A serine at the start of a short helix is the landmark of this site on an acyl carrier protein from Streptomycetaceae. A helical minibinder of 69 residues is modelled against it. All structures and binding changes described here come from computation, and none has been measured.

Target sequence: MRHLAGTAAQALVQRVARLLEIPEDQIDHRRPLRDLGLNSLMATQLRAELCSDWGLDVSAGRLLGPDSLHRILATIA

Starting binder: MSRRKRRRRLARRGERKLRRLRRYPRKERRVLRLFSLLVRDYEEGEIDDEEFEELFYDFIESAEEVLAA

Structure prediction before any mutation:
Amino acid sequence: MRHLAGTAAQALVQRVARLLEIPEDQIDHRRPLRDLGLNSLMATQLRAELCSDWGLDVSAGRLLGPDSLHRILATIA
Amino acid sequence: MSRRKRRRRLARRGERKLRRLRRYPRKERRVLRLFSLLVRDYEEGEIDDEEFEELFYDFIESAEEVLAA
Repeated sequence: MRHLAGTAAQALVQRVARLLEIPEDQIDHRRPLRDLGLNSLMATQLRAELCSDWGLDVSAGRLLGPDSLHRILATIA
Repeated sequence: MSRRKRRRRLARRGERKLRRLRRYPRKERRVLRLFSLLVRDYEEGEIDDEEFEELFYDFIESAEEVLAA
């Protein structure tokens, strides 16, 4: 299925929602992923999937770091 | 011994700990593969020494929860 924006940023948000088992619209982009409940196991899986599916080079450290989700998304957009 | 060498010894000890958890085989293979990727990220410089130490302990704790369930 082709997604409207077709962006890696939207894929990241979808994968985070799936990992945290919450609806996408409940993800507060102003918070770091760790504050939303992402752990190191999830972050390692997420980074592997982003690399495999989108060719993105985002480390688990960046995903669990102090940057907000919004800032991480801006880096990959 | 340097801090980098100490972190690499920590990674090998973590792998041994996760291997002892492998008497839950359905989940252990996935957990070990993911741990190997975290260690590779560290060895390739994608995460630094301090990040790796923090991520390592969080990973082990999370993996123990998954393997206990």

That serine is target S40; residues not marked as the target's belong to the binder. L55, D58 and F59 on binder helix 3 gather around it, while D41 on helix 2 forms a salt bridge with target R47. Each variant is built from, and compared with, the baseline, meaning the best design so far.

## Variant 1: R30->K/I47->L

R30 on helix 2 hydrogen-bonds to target Q45, and loop residue I47 grazes target S59 and G61. The pair is classified as affinity-enhancing in the prediction and enters the baseline. K30 only brushes target Q45, L47 stays near target G61, and R40 no longer sits close to the similarly charged target R47. Reduced repulsion may help, though neither swap can be credited alone.

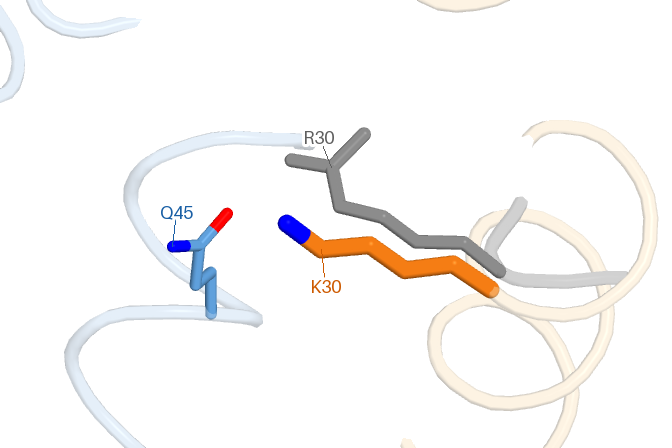
R30->K beside target Q45, with the old side chain gray, the new one orange and target residues blue. Dashes in these pictures mark polar contacts in a single prediction; the text follows the consensus of the predictions, so the two can differ.

## Variant 2: L38->M/E51->R

L38 on helix 2 lightly touches target S40 and T44, while E51 on helix 3 has no lasting contact. With these swaps, the binder is predicted to end up binding worse, so the baseline stands. R51 lies against target L64 and hydrogen-bonds to its backbone, but also approaches target R34, and L55 loses its packing against target A60. Repulsion and lost packing may outweigh the new bond, although M38 could also contribute.

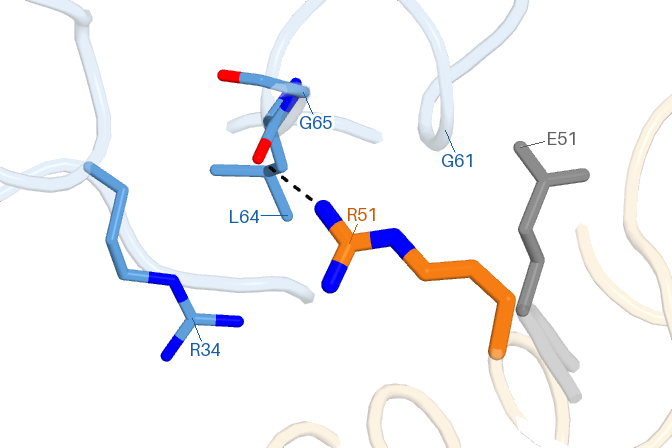
E51->R with target R34, G61, L64 and G65.

## Variant 3: L34->Q/L37->Y

On helix 2, L34 rests against target T44 and Q45, and L37 skims target T44 and A48. The sequence containing both swaps is expected to bind far more loosely and is set aside. No reliable bound arrangement emerges, so new contacts cannot be read. A polar glutamine may spoil nonpolar packing, or the large tyrosine may not fit.

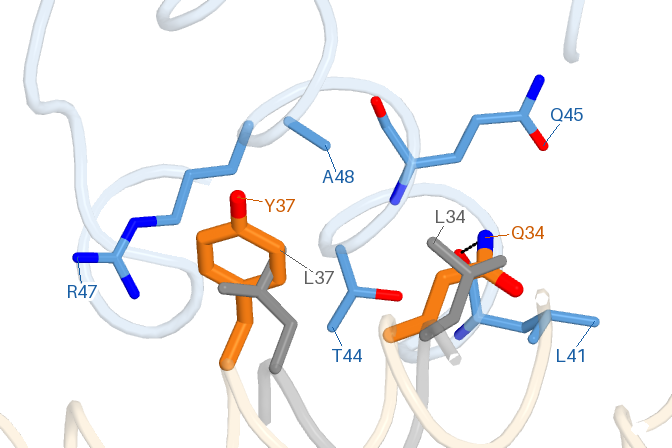
L34->Q/L37->Y with target L41, T44, Q45, R47 and A48.

## Variant 4: E51->Q/F59->L

E51 has no regular partner, whereas the F59 ring covers target S40, L41 and T44. The predicted classification is strongly affinity-reducing, and both swaps are dropped. The binder again cannot be placed with confidence. Losing the broad aromatic surface is the likelier cause, though the pairing leaves this unproven.

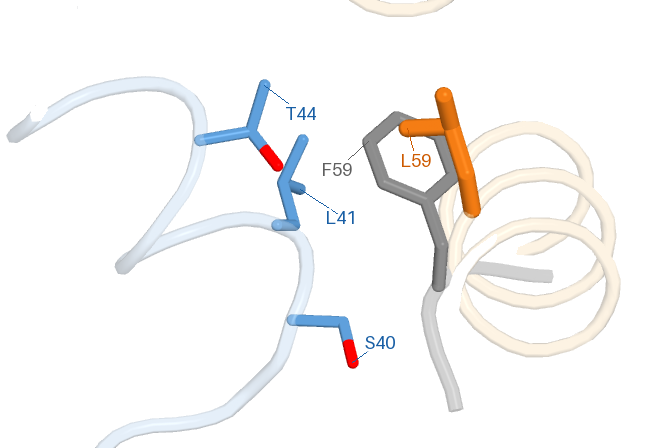
F59->L with target S40, L41 and T44.

## Variant 5: E46->N/F59->Y

Loop residue E46 lies near another negative charge, target D57, and F59 sits on target S40, L41 and T44. As for this pair, modelled binding ends up worse, leaving the baseline unchanged. N46 packs against target S59, and Y59 keeps the ring's partners. Since removing a repulsion should help, the suspect is the tyrosine hydroxyl, which can be costly to bury.

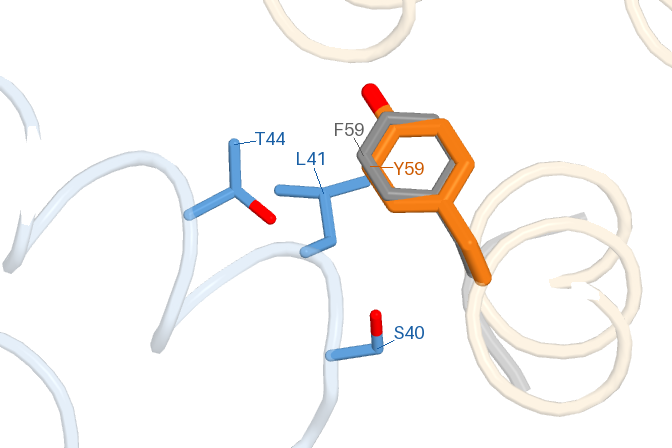
F59->Y with target S40, L41 and T44.

## Variant 6: S62->A

S62 on helix 3 hydrogen-bonds to target N39 and packs against target N39 and L41. The sequence containing alanine is predicted to bind more tightly and becomes the baseline. A62 still meets target N39, and L34 gains packing against target L41. The hydrogen bond appears dispensable, perhaps because alanine favors a helix and has no hydroxyl to pull away from water.

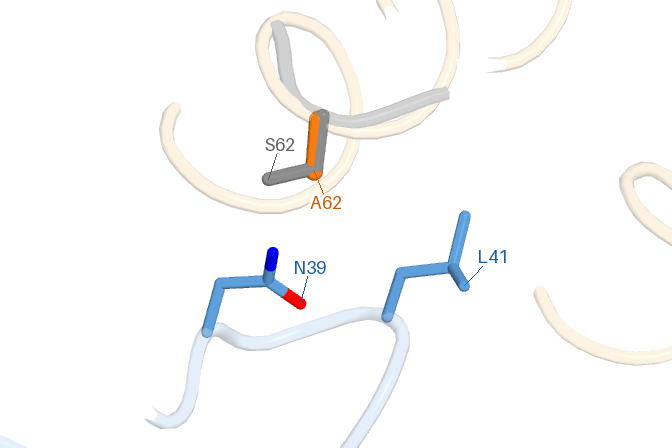
S62->A with target N39 and L41.

## Variant 7: V66->L

V66, near the end of helix 3, makes no persistent contact. The swap is computed to be affinity-neutral and is not kept. L66 just reaches target L41, and D58 gains a salt bridge with target R34. Such bridges often add little when water competes for the charges, which may be the case here.

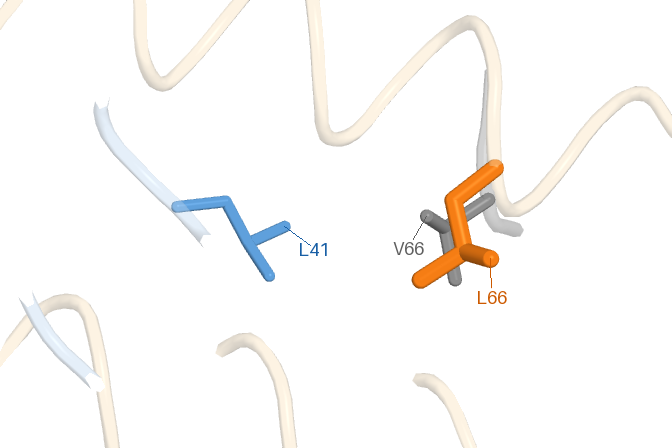
V66->L beside target L41.

## Variant 8: A63->L

A63 on helix 3 makes glancing contact with target L41. With leucine here, the binder is expected to bind far worse, so alanine stays. L63 touches target L41 just as lightly, but other contacts shift. L55 loses its packing on target S40, L37 gains target A48, and D41 trades packing on target R47 for contacts with target S59 and the backbone of target A60. The larger side chain may push the binder out of position.

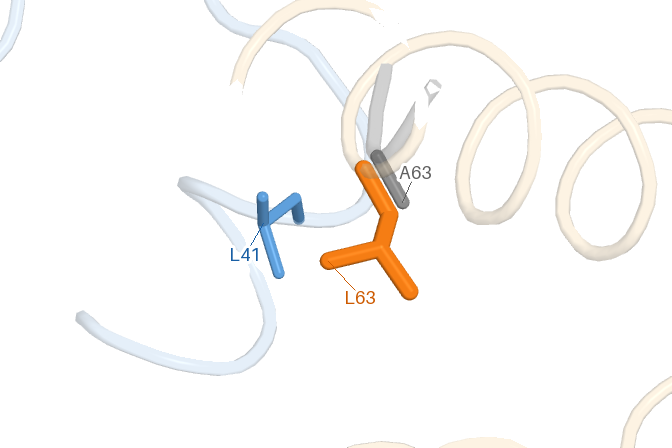
A63->L beside target L41.

## Variant 9: E51->I

In the current baseline, E51 grazes target G61. The sequence containing isoleucine binds with about the same predicted tightness and is not adopted. I51 makes the same faint contact, suggesting that this position is too peripheral to reward a nonpolar side chain.

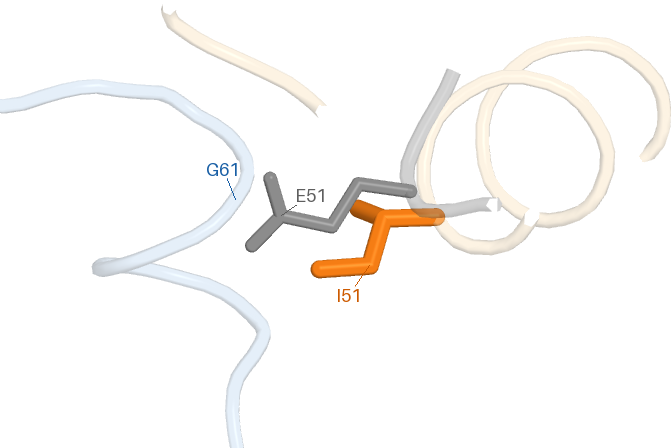
E51->I beside target G61.

## Variant 10: A63->Y

A63, at the edge of target L41, now becomes an aromatic residue. The prediction classes this swap as strongly affinity-reducing, and it is discarded. Y63 scarcely engages target L41, L34 loses its packing there, and D41 shifts as it does with L63. Two different bulky residues giving similar results suggest that position 63 has little room.

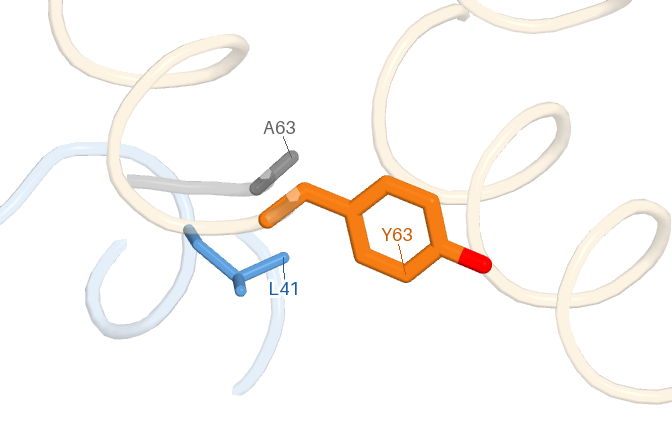
A63->Y beside target L41.

## Variant 11: E46->I

E46 still places its negative charge near target D57. As for isoleucine at this position, the binder ends up with better predicted binding, and the swap is carried forward. I46 rests on target S59, while L37 settles against target T44, R47 and A48. Replacing repulsion with packing probably explains the gain, and it adds to the suspicion against Y59 in variant 5.

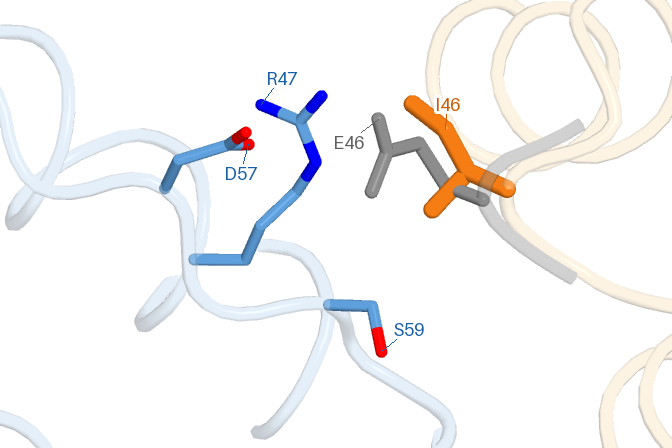
E46->I with target R47, D57 and S59.

## Variant 12: E28->R/L37->V

On helix 2, E28 has no stable target contact, while L37 lies against target T44, R47 and A48. The sequence containing both swaps is modelled as binding more tightly and becomes the baseline. R28 finds no partner, and V37 packs only on target T44. F59 gains packing there too, while V66 loses packing on target L41. The shorter valine may let the helices seat better, but an indirect effect of the charge reversal cannot be excluded.

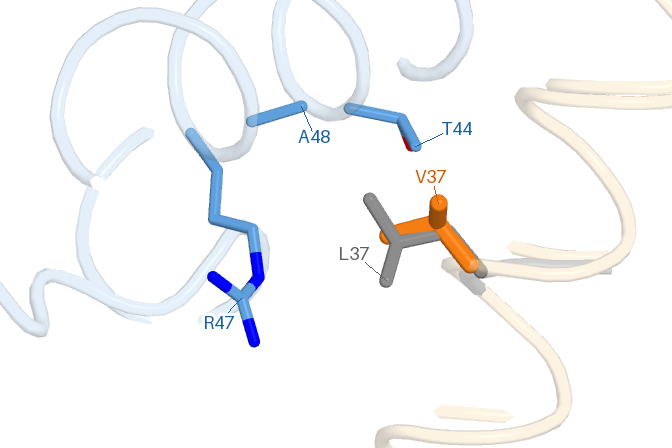
L37->V with target T44, R47 and A48.

## Variant 13: S2->N

S2, in the binder's opening loop, has no consistent contact with the target. Its swap is classified as neutral for predicted affinity, and serine is retained. N2 is equally unengaged, which fits an exchange of small polar residues away from the interface.

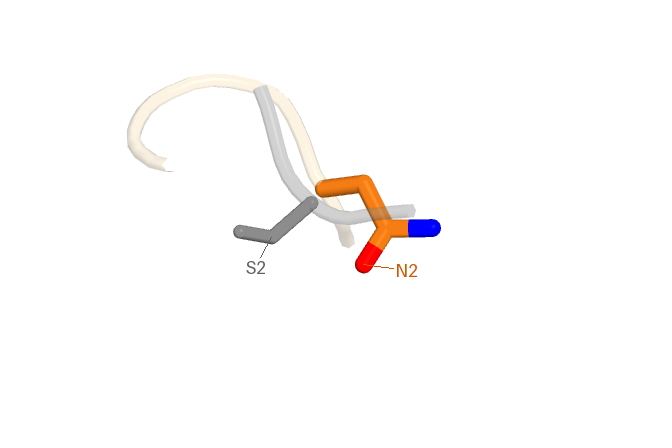
S2->N, with no target residue close enough to draw.

## Variant 14: V37->I/L47->A

V37 sits against target T44, and loop residue L47 brushes target S59 and G61. With this pair, computed binding ends up far worse, and the baseline holds. I37 reaches target R47 as well as T44, A47 loses touch with the target, and L55 no longer packs on target S40 or A60. L47 may brace the binder so that L55 lies correctly, although the extra bulk at position 37 could also disturb the fit.

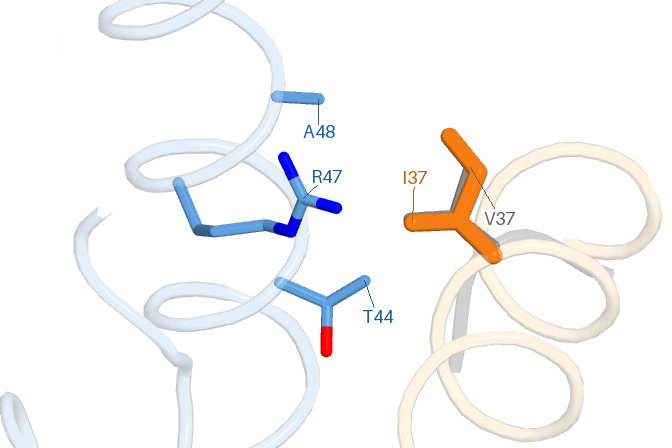
V37->I with target T44, R47 and A48.

## Variant 15: R7->N

R7 lies in the arginine-rich helix 1, without a steady partner on the target. The sequence containing asparagine is predicted to bind more tightly and is the new baseline. N7 has no partner either, so the contacts do not explain the gain. Less crowding of positive charge within the binder is one possibility.

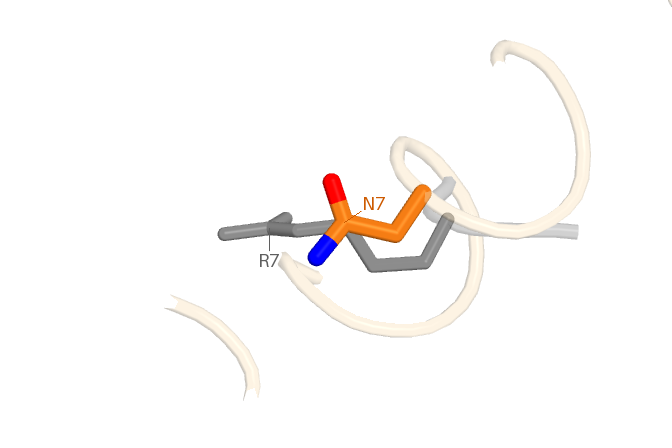
R7->N, with no target residue near enough to show.

## Variant 16: K30->V

K30 makes only slight contact with target Q45. The computed classification is affinity-neutral, so lysine remains. V30 gives up even that touch, suggesting that it contributes little.

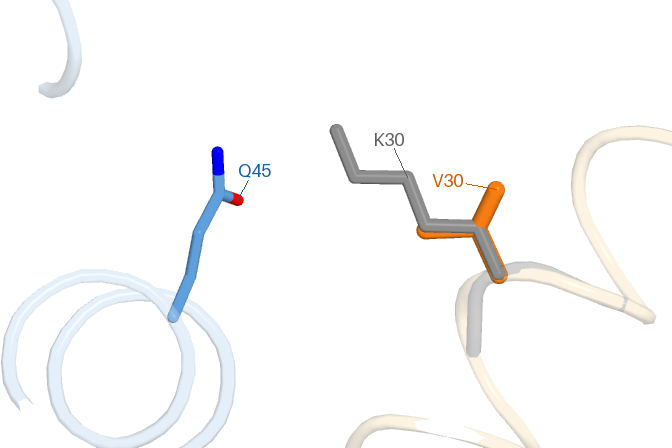
K30->V beside target Q45.

## Variant 17: E50->D

E50 on helix 3 has no sustained target contact. As for aspartate here, the binder is expected to bind about as well as before, and the baseline is kept. D50 also stays clear of the target, so shortening the side chain while keeping its charge probably changes little.

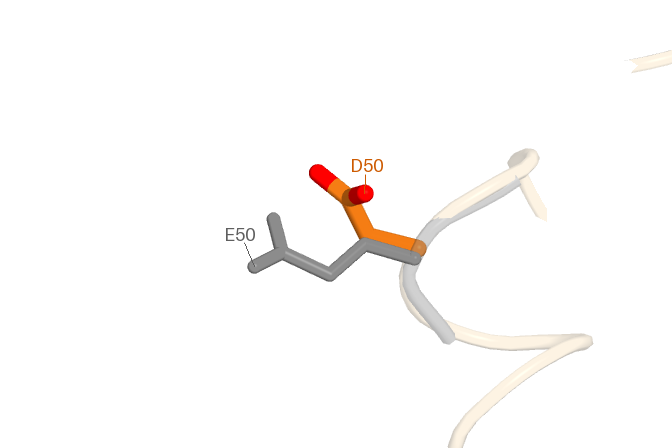
E50->D, with no target residue close enough to appear.

## The resulting design

The best design is variant 15, which carries R7->N/E28->R/R30->K/L37->V/E46->I/I47->L/S62->A. It is predicted to bind far better than the starting binder, and its interface is modelled with confidence.

Final binder: MSRRKRNRRLARRGERKLRRLRRYPRKRRKVLRLFSVLVRDYEEGILDDEEFEELFYDFIEAAEEVLAA

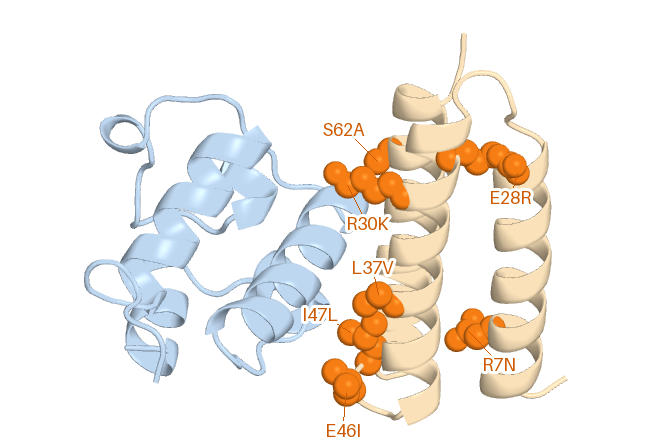
The whole final complex, with the target pale blue, the binder pale orange and side chains that differ from the start as orange spheres.

The predictions favor a largely nonpolar face over target S40, L41 and T44. Phenylalanine at position 59 covers all three, leucine at 34 spans target L41, T44 and Q45, and leucine at 55 meets target S40, A60 and L64. Polar contacts frame this patch: L55 and D58 form hydrogen bonds with target S40 that involve backbone atoms, and D41 pairs with target R47. Those three binder positions are never swapped, so their importance is inferred from structure alone.

Around this core, the predictions favor alanine at 62 and 63 and a nonpolar residue in place of the acid at 46, near target D57. Valine at 37 and leucine at 47 also appear suitable, though each is tested only alongside another swap. R40 lies near target R47 in the final model, a possible repulsion left unresolved.

The clearest thing to avoid is bulk at 63. Paired swaps also caution against a polar residue at 34, a large ring at 37, a shortened side chain at 47, a positive charge at 51, and leucine or tyrosine at 59.